# Reading mutations in a nanobody against LpqH

The target was LpqH, a lipoprotein from the Mycobacteriaceae. The site lay mostly on its β-strands, with some neighbouring loop residues.

Target sequence: MRFRPSALAVAAAAVVSGCGLTGSTPTEPSAQSGEVTVDGTTVETQSVECTRQEWTLLIDASAKPGRAEVFLELGGAQPIVRTVNIQNINDLNGVAGGDNGKAEATNDGSIYTISGTVVGSDPGNPGQSRTMPFEIKAPC

Starting nanobody: QVQLQESGGGLVQPGGSLRLSCAASGTTRFMPLMGWYRQAPGKERELVASIFRGGSTIYAESVEGRFTISRDNVKNTLYLQMNSLKPEDTAMYYCRDIVSDSWGQGTQVTVSS

Folding the sequences together gives this model.
């Protein structure tokens, strides 16, 4: 006579999914926020939009007022920064791309950190260019 | 790859105006930095103006206040409005996608009385 094996079926309780994020108001502002630092002054961005096309990534971070736009090439060991365009962040403008400025990027799995120098106009000396340190933290 | 085609060059008197256009076609990609360059006879090619996809601009000192670069990201077209033209603006003008290093064939601008 063959033995009857007793199979213990362990059904783990399904994770309860709450409508509208369990126990809290929507967290969209914190999930969308990033930072832009230019010349030592940090501004929180209110939204970050990331658009990927093949090996390229466009990051568009918006503040009130102002914005930062970053174009990355992906596919190597590290992202390559091709352009940075900072507009009206704490009344500062600055760009990196072509022969202007320098930038590098890292990604920790959820946040891109883009840093280096941008070239822009000096508000105290109109008509003269100025190199400024910058950092952008963009959740993608 | 991006193909660039300039137009709008010609002969104009000093003080006159011209508007250059550059139509881009080819592979659908962002063009994050575009520019106009010029080369006068016997001189090296030089940057005239550049524009980022987001609208920020850079001008050569010799043209600032007289030239305006702009772009239409829907039509993939780059423009150069040239006002108060001088004989020293005489050159072949080239459109460039700076990140991909793609060039147009050029359009001649001649400013003479």
């Amino acid at each position: 006579m063959r033995f009857r094996p007793s199979a213990l079926a362990v059904a783990a309780a399904a994770v309860v999914s709450g409508c509208g994020l369990t126990g809290s108001t929507p967290t969209e502002p914190s999930a969308q926020s990033g930072e832009v630092t230019v010349d030592g002054t940090t501004v929180e961005t209110q939204s970050v939009e990331c658009t990927r096309q093949e090996w390229t990534l466009l990051i568009d971070a918006s503040a009130k007022p102002g914005r930062a736009e970053v174009f990355l090439e992906l596919g190597g060991a590290q992202p390559i920064v091709r352009t940075v365009n900072i507009q009206n962040i704490n009344d500062l403008n600055g760009v990196a791309g072509g022969d202007n400025g320098k930038a590098e990027a890292t990604n920790d799995g959820s946040i891109y950190t883009i840093s280096g120098t941008v070239v822009g106009s000096d508000p105290g000396n109109p008509g003269q260019s100025r190199t400024m340190p910058f950092e952008i933290k963009a959740p993608c | 790859q991006v193909q660039l085609q300039e137009s709008g060059g010609g002969l104009v008197q000093p003080g006159g105006s011209l508007r250059l256009s550059c139509a881009a076609s080819g592979t659908t990609r962002f063009m994050p930095l575009m520019g106009w360059y010029r080369q006068a006879p016997g001189k090296e090619r030089e940057l005239v103006a550049s524009i980022f996809r987001g609208g920020s601009t850079i001008y050569a000192e010799s043209v600032e206040g007289r030239f305006t670069i702009s772009r239409d990201n829907v039509k993939n077209t780059l423009y150069l409005q040239m006002n108060s033209l001088k004989p020293e603006d005489t050159a072949m003008y080239y459109c460039r996608d700076i990140v991909s290093d793609s060039w147009g064939q050029g359009t001649q601008v001649t400013v003479s009385s």

Numbering runs sequentially along each chain, not by an antibody scheme. Every structure and effect described here was computed rather than measured. Each mutant was built on the running best, initially the starting nanobody, and compared with it.

## 1. F30S + R53Y

Think of F30S + R53Y as a predicted downgrade to binding. F30, in the binder's CDR1, had rested against target T51, Q53, L58 and F71, while R53, in CDR2, had formed a salt bridge with target E69. The mutant could not be placed reliably. Losing the ring, the charge or both may have been responsible.

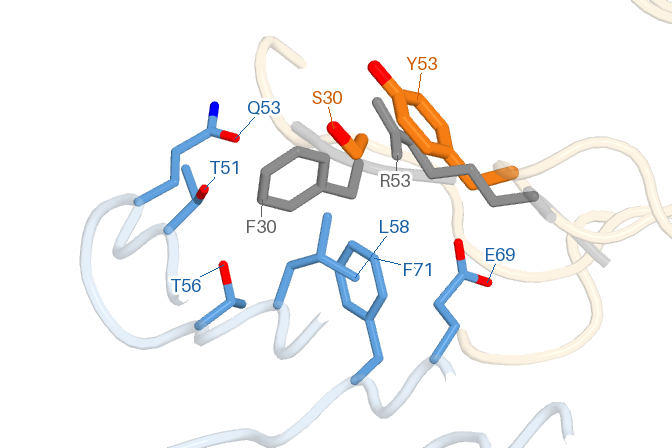
F30S + R53Y near target T51, Q53, L58, E69 and F71, with old side chains gray, new ones orange and target residues blue. In every panel, a dashed line is a polar contact in that particular model; the text goes by what most predictions agree on, which may be fewer bonds.

## 2. F52Y

With F52Y, predicted binding suffered badly. The CDR2 phenylalanine had lain against target T83, N85, V95 and A96, and the tyrosine mutant had no dependable pose. The added hydroxyl may have been hard to accommodate on this partly nonpolar patch.

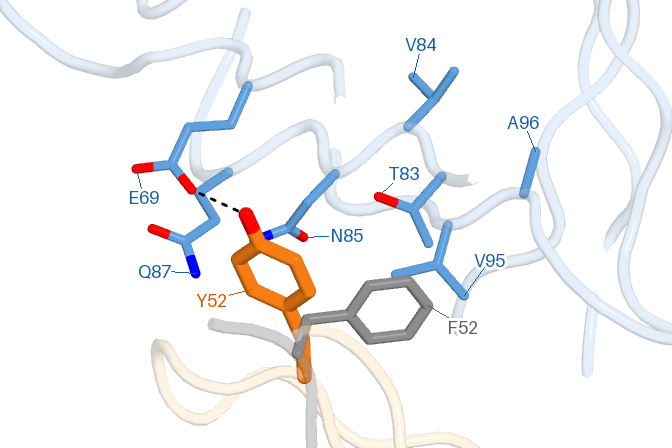
F52Y beside target T83, N85, V95 and A96.

## 3. T28S + F30G

After T28S + F30G, the binder was expected to bind more loosely. T28, in CDR1, had made a backbone hydrogen bond to target Q53, and F30 had covered target L58 and F71. Neither replacement kept a consistent contact. Removing the ring was a plausible cause, though its effect was not isolated.

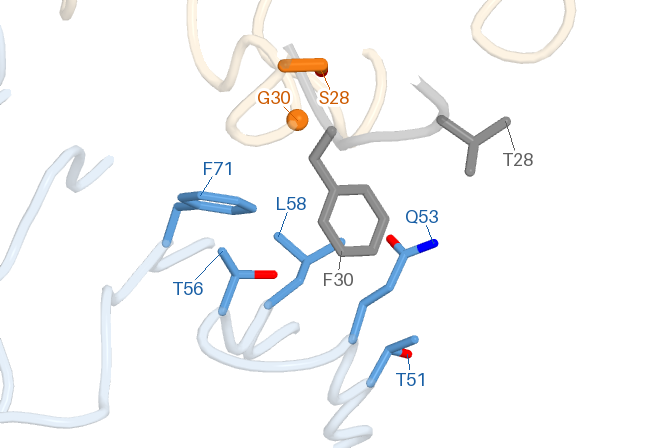
T28S + F30G near target T51, Q53, L58 and F71.

## 4. T28H + R29I

The affinity prediction for T28H + R29I went sharply up. In CDR1, histidine lay against target Q53, where threonine had made a backbone hydrogen bond. R29 had formed a salt bridge with target E54 and leaned on target W55, whereas isoleucine found no lasting partner. Binder P32 also lost touch with target T83.

These contacts did not explain so large a gain, and neither mutation could take sole credit. Both were carried forward in the new running best.

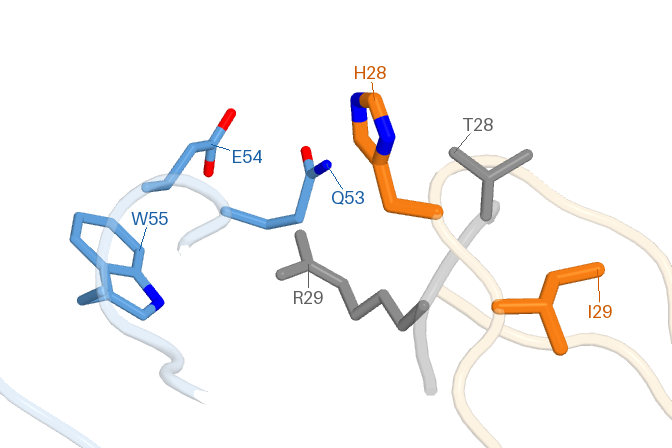
T28H + R29I near target Q53, E54 and W55.

## 5. F52T

The binder with F52T was a far weaker predicted hit than the running best. Its F52 ring had spanned target T83, V95, A96 and G97, and with threonine the pose became uncertain. A short, branched side chain probably could not cover the same surface.

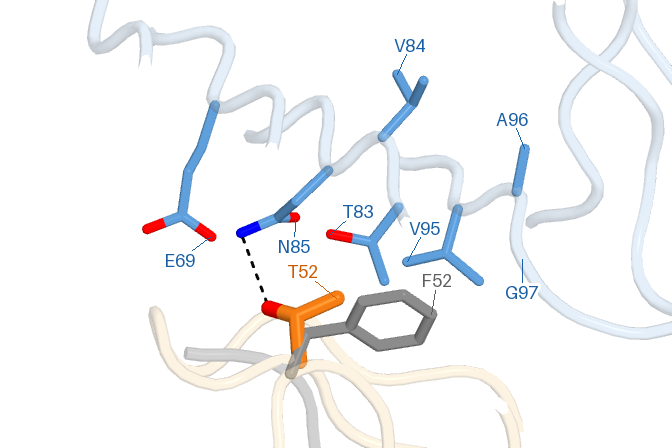
F52T beside target T83, V95, A96 and G97.

## 6. G54T

Introduced into the running best, G54T produced a large loss in modelled binding. The backbone of this CDR2 glycine had hydrogen-bonded to target E69 and Q87. Threonine only grazed target R67 and E69, the pose shifted, and binder R53 no longer nestled against E69. Glycine permits close approaches and unusual backbone angles, either of which may have mattered.

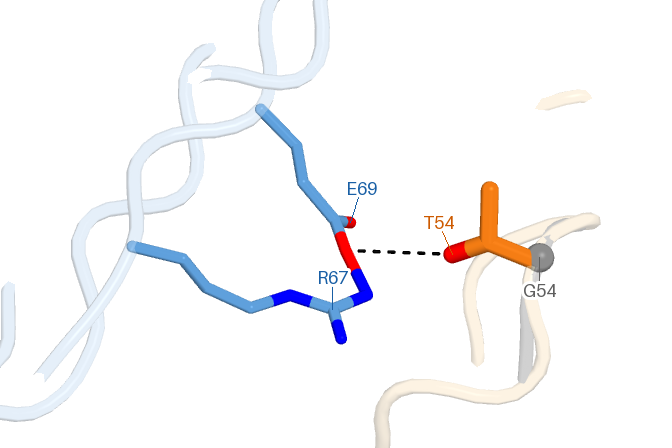
G54T near target R67 and E69, with the old binder laid onto the new pose.

## 7. F52R

F52R amounted to a major downgrade in predicted binding. Arginine replaced the ring lying over target T83, V95, A96 and G97, and no trustworthy pose emerged. Since both a short and a long replacement had failed, the patch seemed to favor a flat, nonpolar face.

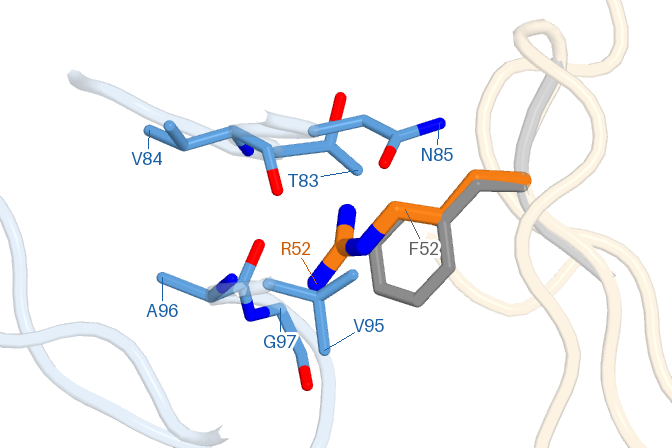
F52R near target T83, V95, A96 and G97, with the mutant laid onto the earlier design's pose.

## 8. G54S

As for G54S, computed binding suffered severely. Glycine's backbone had bonded to target E69 and Q87, but the serine mutant could not be positioned with confidence. Even a small side chain appeared to be too much here.

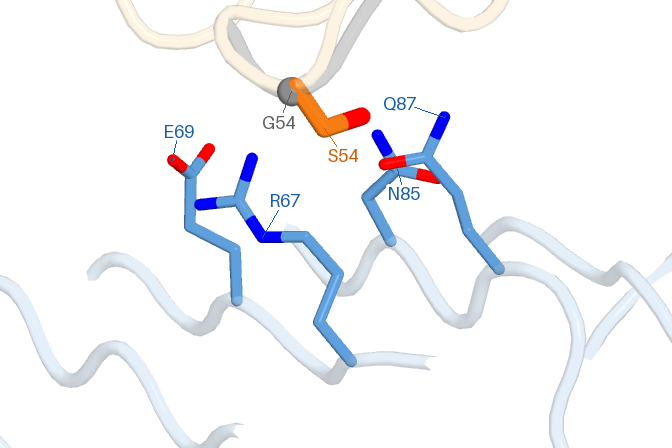
G54S near target R67, E69, N85 and Q87, with the mutant laid onto the earlier design's pose.

## 9. I58D

After I58D, the binder was predicted to bind much more loosely. I58, in CDR2, had only brushed target V95 and N100, yet aspartate left the pose unresolved. Such light contact did not account for the loss. The isoleucine may have supported the binder's own loop.

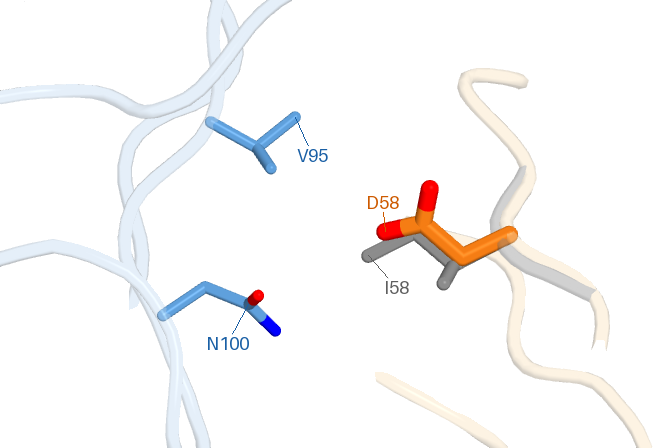
I58D near target V95 and N100, with the mutant laid onto the earlier design's pose.

## 10. F52Y

Tried again, now alongside H28 and I29, F52Y sent predicted affinity down. Tyrosine kept the ring's contacts with target T83, V95 and A96, reached target N85, and hydrogen-bonded to target N100 and the backbone of target G97. More contacts did not make a better design, perhaps because the new bonds failed to repay the cost of taking the hydroxyl out of water.

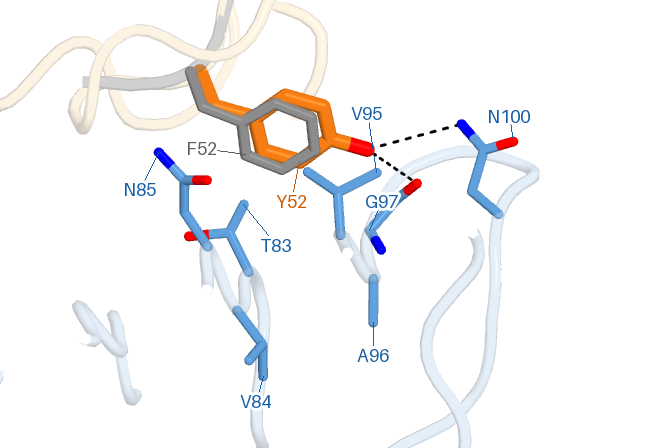
F52Y among target T83, N85, V95, A96, G97 and N100.

## 11. R53L

With R53L, the binder was a much weaker predicted hit than the running best. Arginine had lain along target L58 and E69 and formed a salt bridge with the latter. The leucine mutant had no reliable placement. Leucine offers nonpolar bulk but no charge, suggesting that the salt bridge mattered.

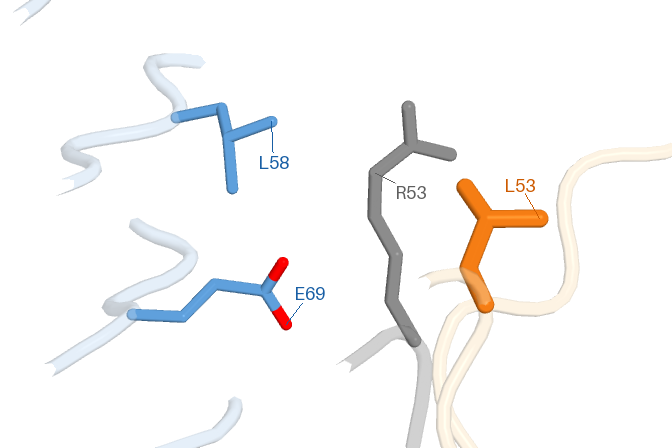
R53L beside target L58 and E69.

## 12. L33I + G54S

Together, L33I + G54S produced a steep loss in computed binding. L33, in CDR1, had touched target T83 and G97, and G54 had bonded to target E69 and Q87. No convincing pose remained. Because G54S alone had already done badly, this mutant revealed little about L33I.

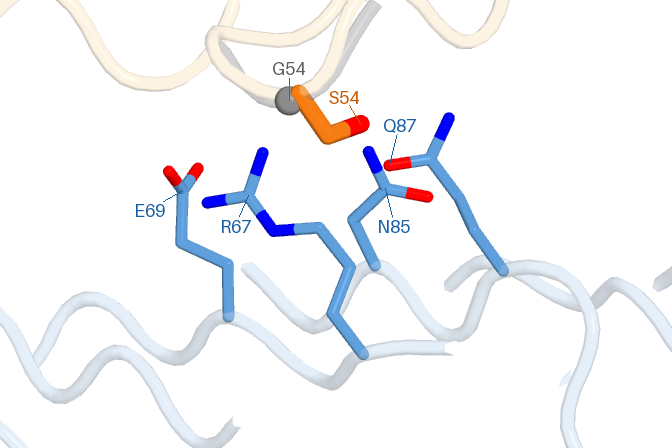
G54S from this pair near target R67, E69, N85 and Q87, with the mutant laid onto the earlier design's pose.

## 13. P32K + G54H

Think of P32K + G54H as a heavy predicted downgrade. P32, in CDR1, had sat against target F71, and G54 had held target E69 and Q87 through its backbone. The mutant's placement was uncertain. Histidine may have crowded the glycine's position, and lysine may have loosened CDR1, but the two effects could not be separated.

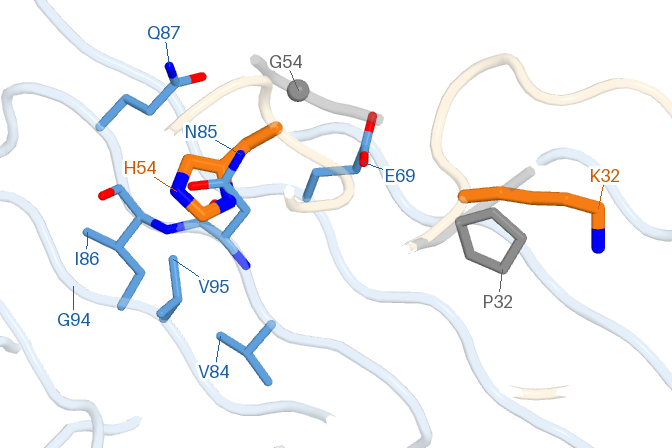
P32K + G54H near target E69, N85, Q87 and V95, with the mutant laid onto the earlier design's pose.

## 14. F52T + G54H

Under F52T + G54H, modelled binding suffered greatly. The pair removed both the ring over target T83, V95, A96 and G97 and the glycine bonded to target E69 and Q87, leaving no credible pose. F52T alone had caused a large loss, so histidine's share was unknown.

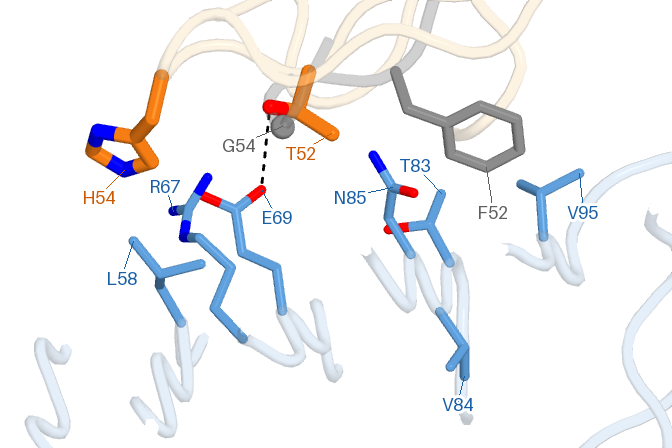
F52T + G54H near target R67, E69, T83, N85 and V95.

## 15. V99I

After V99I, the binder was expected to hold on far more loosely. The CDR3 valine had contacted target F71 and R82. Isoleucine kept R82 but exchanged F71 for target T83, and binder F30 lost its contact with target Q53. One extra carbon may have been enough to disturb the fit of the neighbouring CDR1.

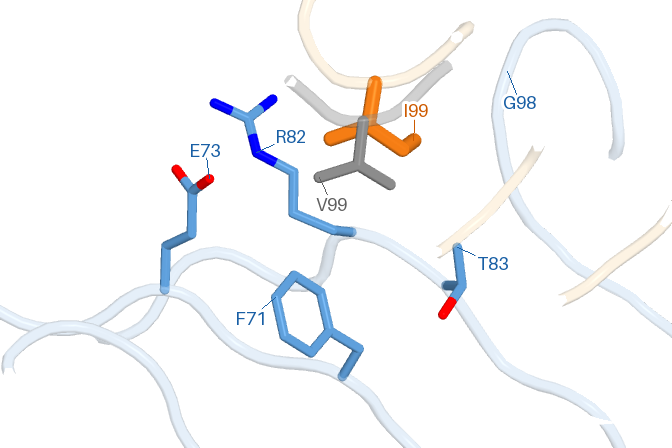
V99I among target F71, R82 and T83.

## 16. S56T

For S56T, the affinity prediction went up. The CDR2 serine had hydrogen-bonded to target N85. Threonine preserved that bond and also settled against target V95, so its added methyl group probably supplied useful nonpolar contact while the hydroxyl kept its role. S56T was carried forward in the new running best.

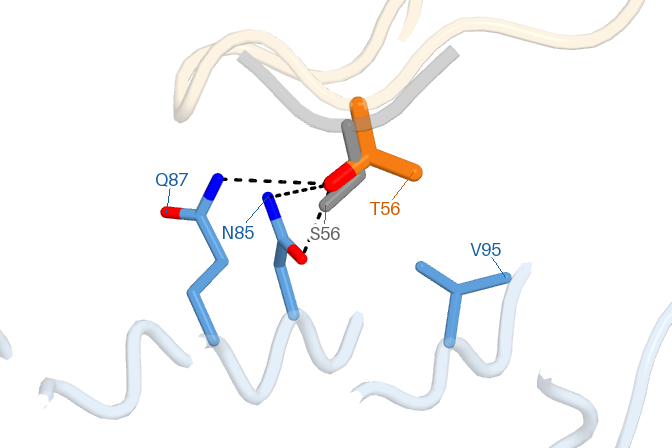
S56T beside target N85, Q87 and V95.

## 17. I58S

The binder with I58S was a far weaker predicted hit than the running best. Isoleucine had made only glancing contact with target V95 and N100, but the serine mutant lacked a dependable pose. With both serine and aspartate failing, lost nonpolar bulk seemed a likelier explanation than charge alone.

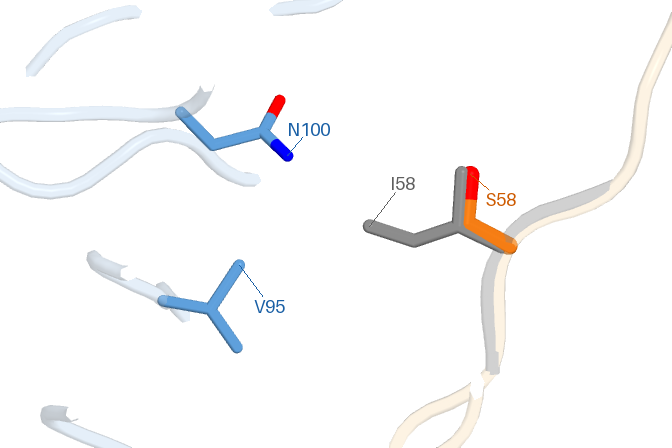
I58S near target V95 and N100, with the mutant laid onto the earlier design's pose.

## The overall best design

The best design carried T28H + R29I + S56T. It was predicted to bind far better than the starting nanobody, and its interface was modelled with confidence.

Final nanobody: QVQLQESGGGLVQPGGSLRLSCAASGTHIFMPLMGWYRQAPGKERELVASIFRGGTTIYAESVEGRFTISRDNVKNTLYLQMNSLKPEDTAMYYCRDIVSDSWGQGTQVTVSS

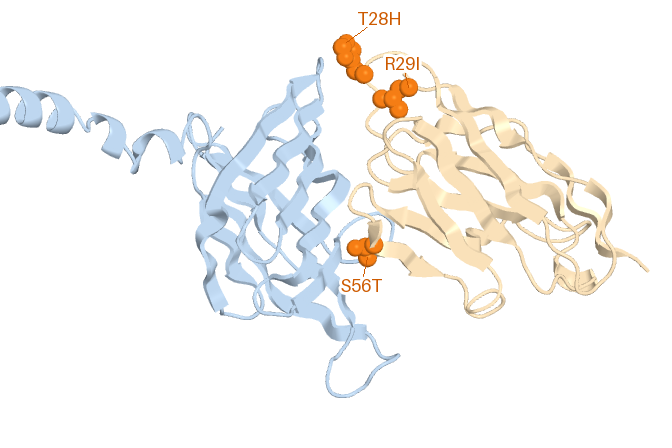
The whole final complex, with the target pale blue, the binder pale orange and the side chains that differ from the start as orange spheres.

## What this target wants from a binder

In CDR2, the predictions favored phenylalanine at 52 over the target's T83, N85, V95, A96 and G97, and arginine at 53 paired with target E69, despite the like charge of target R67 nearby. They favored glycine at 54, bonding through its backbone to target Q87, and threonine at 56, reaching target N85 and V95. Isoleucine was preferred at 58 despite making little contact.

In CDR1, they favored H28 and I29 as a pair, with the histidine ultimately hydrogen-bonding to target Q53. Binder F30 and P32 met target F71, and binder L33 met target T83 and G97, although none of the three was tested alone. In CDR3, valine at 99 suited target F71 and R82 better than isoleucine did.

The predictions argued against replacing the binder's F52, even with tyrosine, removing the charge at 53, adding a side chain at 54, putting a small polar residue at 58, or enlarging 99.